The target is a thioredoxin domain-containing protein from the Parcubacteria group.

Target sequence, possibly a single domain: MTIMKIIKFTALWCADCIVMRKTWVEISETFPQLEIEEYDFDEHEDVLKNYDVKKVPLTIFLDAEGNEVLRLEGMQNKKDLMEIIEQNLK

Starting nanobody, numbered sequentially along the chain: QVQLVESGGGLVQAGGSLRLSCAASRSSAVILIMGWYRQAPGKQRELVADINLFGITNYADSVKGRFTIARDNAKNTAYLQMNSLKPEDTAVYYCNAGYVSGGRGELWGQGTQVTVSS

A model of the two together, with the target as the first chain:
Amino acid sequence: MTIMKIIKFTALWCADCIVMRKTWVEISETFPQLEIEEYDFDEHEDVLKNYDVKKVPLTIFLDAEGNEVLRLEGMQNKKDLMEIIEQNLK
Amino acid sequence: QVQLVESGGGLVQAGGSLRLSCAASRSSAVILIMGWYRQAPGKQRELVADINLFGITNYADSVKGRFTIARDNAKNTAYLQMNSLKPEDTAVYYCNAGYVSGGRGELWGQGTQVTVSS
């Protein structure tokens, strides 16, 4: 079983989001088939409303049917995030 | 700190049912897998069932079709429904959780006695 999609919410003014950019680059390179969508907090009102986004950074994991399985608010440890992804891709 | 709170268990007649619960306290930890192991007197601890974050289950052959594991991700709680119980199911049942919180961790519950009489 695999994670079907990660949705992340960021903003240009968000210091924690900027710090996490390198983490997300490494994730994309390590898991090239993983679908990652990113939405800017200031530009996607409809998507923000659909996911009840109140603060950034926010990372949401969806299953194959599009259901929210996990919601991670705020700064995330790279090793933990990689482990969550790795354990649930296969 | 991550802690496990177990409930359920007890004495039941053969053919009866019991339901075990295991709740993981929430902090910054992400609970990846939850499940139960059991240990009967004079035997090694064995996996009974586990369930991952996405609802994928694994069962020991001896309990397939009789036991059902489920989890509520919002509550970080797993449930083991034990139906058609047999005397051979008599054991101490231990909740187990694998998690991440700045690294990998594992926790065991204190154990819950299940006794199935003939």

All structures and binding outcomes here are computational predictions, and none has been measured.

## Design 1: CDR1 and CDR3

Q: What do L32Y, V100R and S101E do to the starting nanobody?

A: They are predicted to weaken binding. Originally, binder L32 rests on target I84 and Q87, V100 lies against D80, E83 and I84 of the same helix, and S101 grazes D80. The mutant cannot be placed reliably, so its contacts are unknown. Larger side chains may crowd the helix. The starting design remains the incumbent.

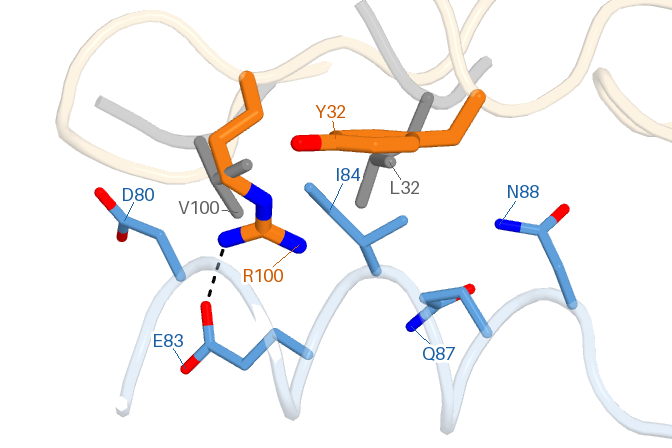
V100R and L32Y near target D80, E83, I84, Q87 and N88, with old side chains gray, new ones orange and target residues blue. In every panel, a dashed line is a polar contact in that particular model; the text goes by what most predictions agree on, which may be fewer bonds.

## Design 2: Prolines and a leucine

Q: How does the nanobody fare with V30P, F54L and G102P?

A: It is expected to be a weaker binder, and the incumbent stays. Before mutation, V30 in CDR1 touches target L70 and I84, F54 in CDR2 meets target I3, D63, V69 and N88, and the G102 backbone hydrogen-bonds to target D80. No dependable pose emerges afterward. Proline restricts the backbone and lacks an amide hydrogen, while leucine offers less surface than phenylalanine; either could matter.

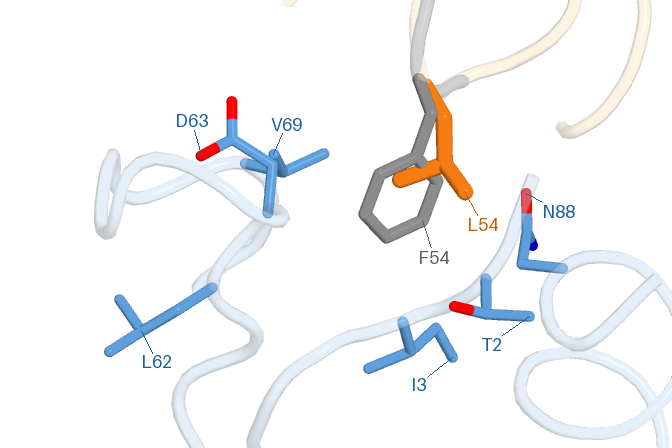
F54L, overlaid on the earlier pose, near target I3, D63, V69 and N88.

## Design 3: Charges and a hydroxyl

Q: What follows from L53R, F54Y and S101D?

A: The set is predicted to be deleterious and is dropped. The incumbent's L53, in CDR2, lies on the target strand residues V69 and L70, a nonpolar patch that might accommodate arginine poorly. With the mutant's position uncertain, that explanation cannot be separated from effects of the tyrosine or aspartate.

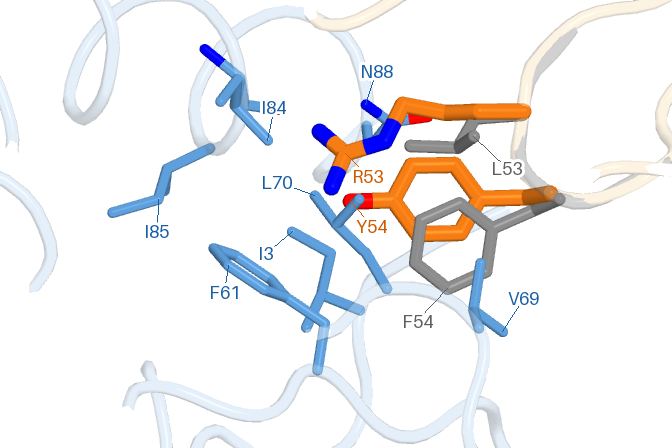
F54Y and L53R, overlaid on the earlier pose, near target F61, V69, L70, I84 and N88.

## Design 4: Polar side chains

Q: What is the effect of F54Q, G102N and R104H?

A: This design is predicted to bind more weakly, so the incumbent holds. The mutations remove the ring at binder position 54, the flexible glycine beside target D80, and the arginine that forms a salt bridge with target E83. Histidine is shorter and mostly uncharged, but no trustworthy pose shows which change matters.

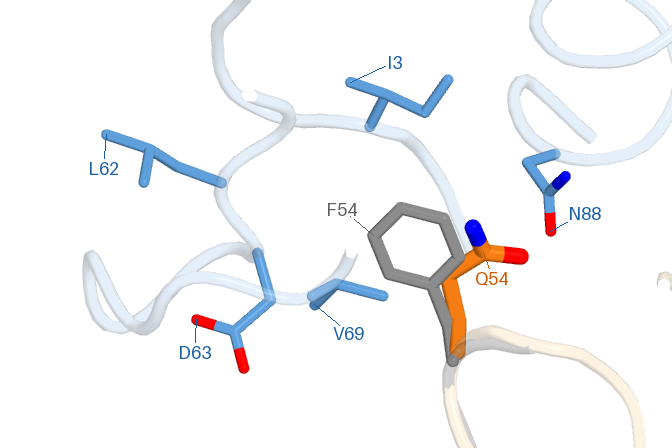
F54Q, overlaid on the earlier pose, near target I3, D63, V69 and N88.

## Design 5: Tryptophan in CDR2

Q: What happens with F54W alone?

A: It is expected to enhance affinity and becomes the incumbent. Tryptophan keeps the contacts with target D63, V69 and N88, trades I3 for M4, F61 and Q87, and hydrogen-bonds to the I84 backbone. Its broader ring and NH donor plausibly suit this spot between strand and helix. Binder N52 also gains hydrogen bonds to the side chain and backbone of target Q87, while V100 loses touch with target I84.

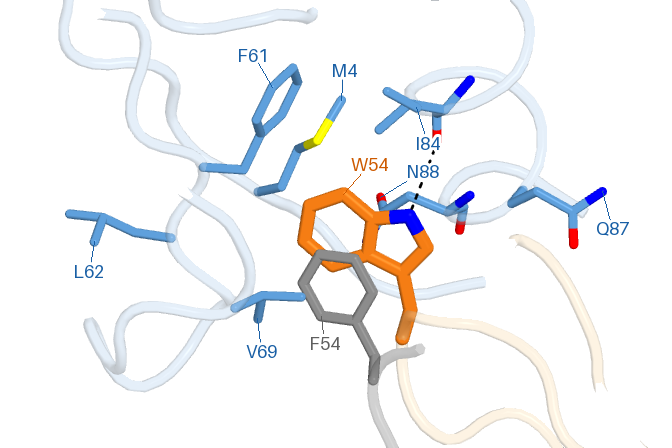
F54W among target M4, F61, V69, I84, Q87 and N88.

## Design 6: Threonine in CDR1

Q: How does I33T affect the incumbent?

A: It is predicted to be neutral and is not kept. Isoleucine only brushes target Q87, whereas threonine hydrogen-bonds to it. The binder's L53 backbone also gains a bond to Q87, but N52 loses its bond to that side chain. These exchanges may roughly cancel.

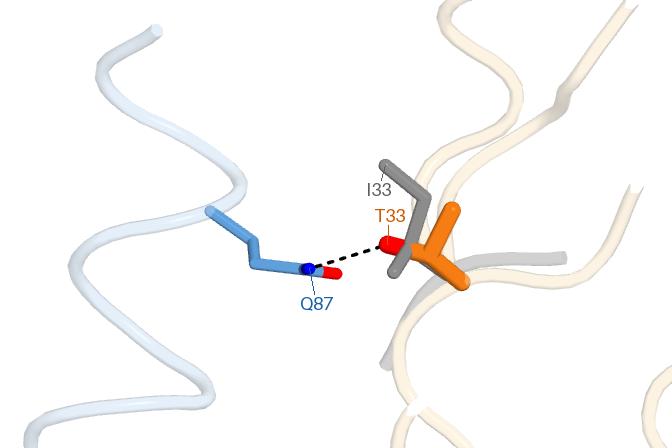
I33T beside target Q87.

## Design 7: Positions 30, 100 and 101

Q: What comes of combining V30I, V100T and S101D?

A: The combination is predicted to strengthen binding and becomes the incumbent. Binder I30 keeps valine's contact with target I84 and exchanges L70 for L72 and D80. T100 still lies against target D80 and E83, but adds a hydrogen bond to D80. Binder L53 and W54 now pack against target I84, while G103 loses its backbone bond to D80.

D101 puts a negative charge near target D80, which would normally be unfavorable. The added packing and hydrogen bond may outweigh it, though no mutation can be credited individually.

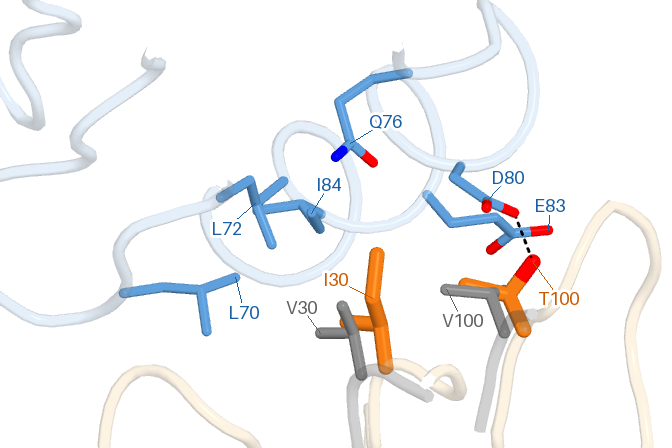
V30I and V100T near target L70, L72, D80, E83 and I84.

## Design 8: Asparagine at 32

Q: What does L32N do by itself?

A: It is predicted to be strongly deleterious and is discarded. The incumbent's leucine nestles against target E83, I84 and Q87, whereas the mutant has no well-defined placement. Asparagine is similar in size but polar, suggesting that this part of the helix needs hydrophobic cover.

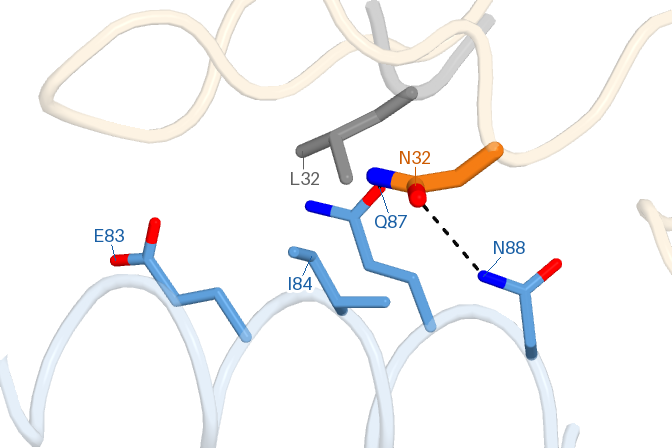
L32N near target E83, I84, Q87 and N88.

## Design 9: Asparagine at 104

Q: And what about R104N by itself?

A: It is expected to reduce affinity sharply, leaving the incumbent in place. Binder R104 both lies along target E83 and forms a salt bridge with it. Asparagine has neither the reach nor the charge, and no convincing complex is obtained. The ion pair is probably an important anchor.

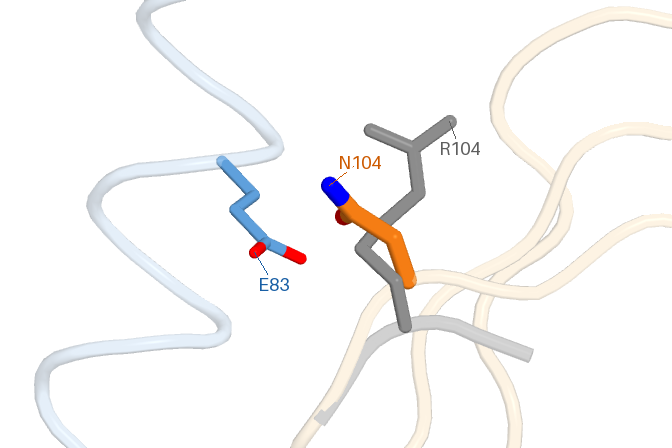
R104N beside target E83.

## Design 10: CDR1 and CDR2

Q: How do S28I, I33T and N52K fare together?

A: The result is expected to be a much weaker binder and is set aside. In the incumbent, S28 and I33 make no lasting target contact, while N52 hydrogen-bonds to the side chain and backbone of target Q87. Lysine cannot reproduce asparagine's amide bonding, but the mutant's pose is unresolved and the cause stays open.

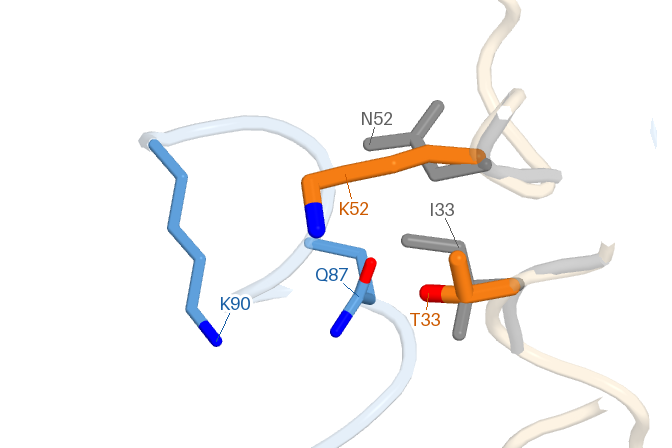
N52K and I33T, overlaid on the earlier pose, near target Q87 and K90.

## Design 11: Across the three loops

Q: What results from L32Q, N52D and G103S?

A: The nanobody is predicted to bind far more weakly, and the incumbent stands. Binder G103 only skims target K79 and D80, and N52D replaces a hydrogen-bonding amide beside target Q87 with an acid. L32Q again puts a polar group where leucine covers target I84. That echoes L32N, although no reliable pose confirms the connection.

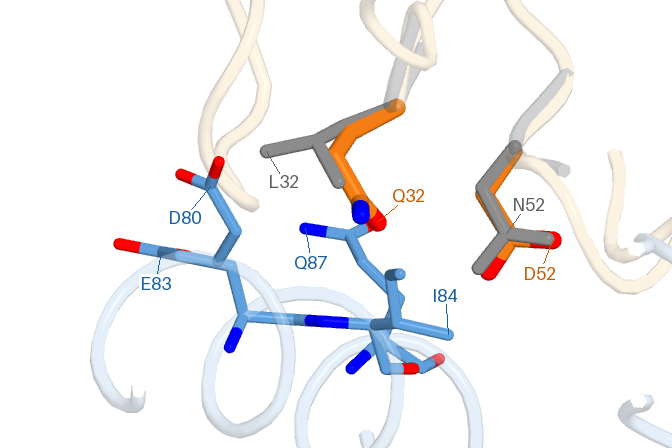
L32Q and N52D, overlaid on the earlier pose, near target D80, E83, I84 and Q87.

## Design 12: Positions 56, 100 and 102

Q: What is the outcome of I56L, T100Q and G102K?

A: They are predicted to weaken binding greatly and are not adopted. Binder I56 is peripheral, just brushing target Q87, N88 and K90, while T100 and the G102 backbone both hydrogen-bond to target D80. Longer side chains might disturb this close CDR3 fit, even with lysine's complementary charge. The mutant's placement is too uncertain to tell.

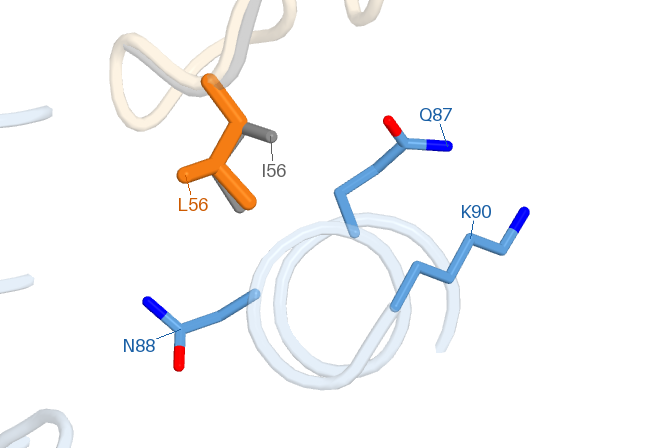
I56L, overlaid on the earlier pose, near target Q87, N88 and K90.

## Design 13: Two reversions and a threonine

Q: What happens with N52T, W54F and D101S?

A: They are expected to reduce affinity, so the incumbent is retained. Binder T52 touches target Q87 without asparagine's hydrogen bonds. F54 keeps much of tryptophan's packing but loses target I84 and Q87, including the backbone bond to I84. Removing the like charge near target D80 and gaining a contact between binder L53 and target L70 apparently do not compensate.

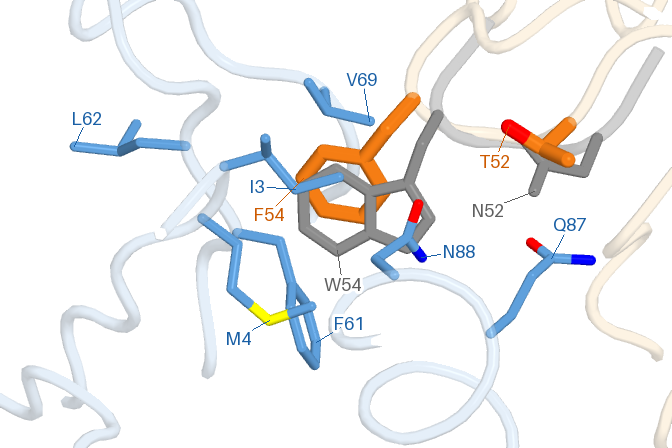
W54F and N52T near target M4, F61, V69, Q87 and N88.

## Design 14: Positions 33, 52 and 58

Q: How does the nanobody respond to I33T, N52K and N58D?

A: It is predicted to bind more tightly and takes over as the incumbent. Binder K52 rests on target Q87 without asparagine's hydrogen bonds, but T33 now bonds to Q87, and L32 swaps its packing there for a backbone hydrogen bond. Binder L53 adds contacts with target V69 and L70.

Design 10 shares I33T and N52K, so the difference lies in carrying N58D instead of S28I. Neither residue 28 in the previous incumbent nor either residue at 58 steadily touches the target, so the contacts do not explain the contrast.

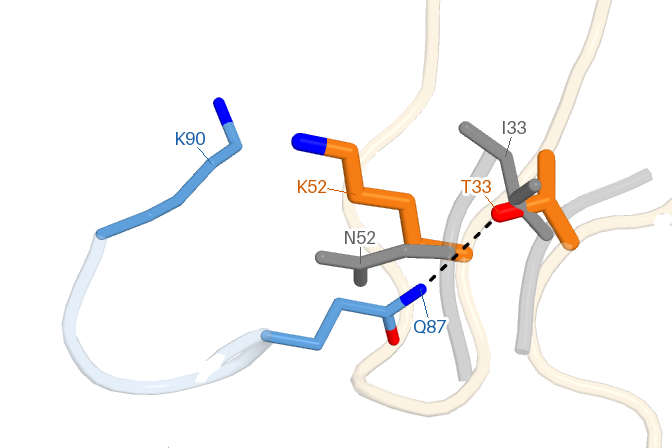
N52K and I33T near target Q87 and K90.

## Design 15: Asparagines and a serine

Q: What do T33N, D101N and R104S bring?

A: Together they are predicted to be deleterious, and the incumbent is unchanged. Binder N101 removes the like charge and makes a backbone hydrogen bond to target D80. However, N33 loses threonine's bond to target Q87, S104 gives up the salt bridge to target E83, and L53 leaves target L70. As with R104N, losing arginine is a likely contributor.

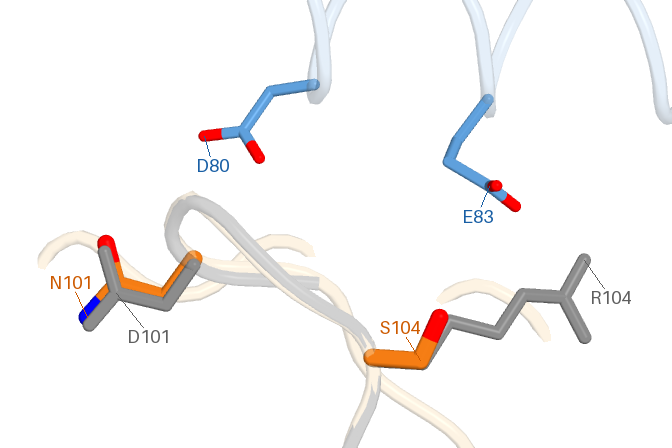
D101N and R104S near target D80 and E83.

## Design 16: Positions 53, 54 and 103

Q: What is the effect of L53I, W54Y and G103E?

A: This design is expected to be a weaker binder and is not kept. Binder I53 preserves most of leucine's contacts but loses target V69. Y54 hydrogen-bonds to the target's L62 backbone and, through its own backbone, to N88, yet loses tryptophan's contacts with I84 and Q87. E103 merely grazes target K79. The new bonds may not repay the reduced contact with the helix.

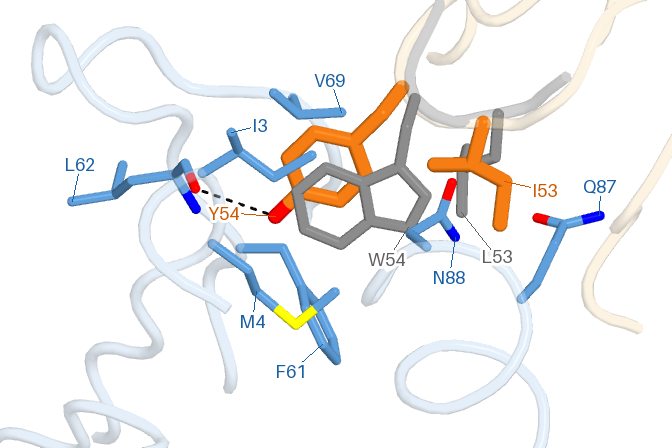
W54Y and L53I near target F61, L62, V69, Q87 and N88.

## What this target wants

Design 14 is the best overall, carrying V30I, I33T, N52K, F54W, N58D, V100T and S101D. It is predicted to bind far more tightly than the starting nanobody, with moderate confidence in the modelled interface.

Final sequence: QVQLVESGGGLVQAGGSLRLSCAASRSSAIILTMGWYRQAPGKQRELVADIKLWGITDYADSVKGRFTIARDNAKNTAYLQMNSLKPEDTAVYYCNAGYTDGGRGELWGQGTQVTVSS

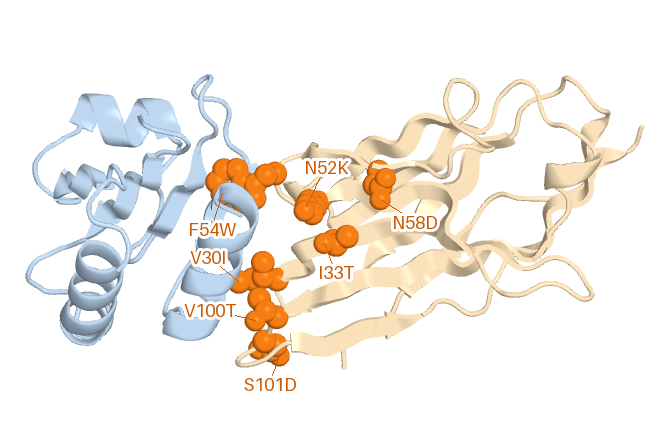
The final complex, with the target pale blue, the binder pale orange and side chains that differ from the start as orange spheres.

The predictions favor hydrophobic cover over target I84 and the neighboring strand residues V69, L70 and L72, supplied by binder I30, L32 and L53. At binder position 54 they favor tryptophan, which spans from target F61 to the helix and hydrogen-bonds to the I84 backbone.

Polar partners surround this core. Target Q87 bonds to binder T33 and the backbones of L32 and L53, while target D80 bonds to T100 and the G102 backbone. Target E83 pairs with the long, positive R104, and framework N73 bonds to the target's V69 backbone. Binder D101 is tolerated beside target D80, but its own value is unproven.

The clearest things to avoid, according to single-mutation predictions, are a polar residue such as asparagine at 32 and a short, neutral one at 104. Smaller side chains at 54 and replacements for G102 also look unfavorable, though that evidence comes largely from combined mutations.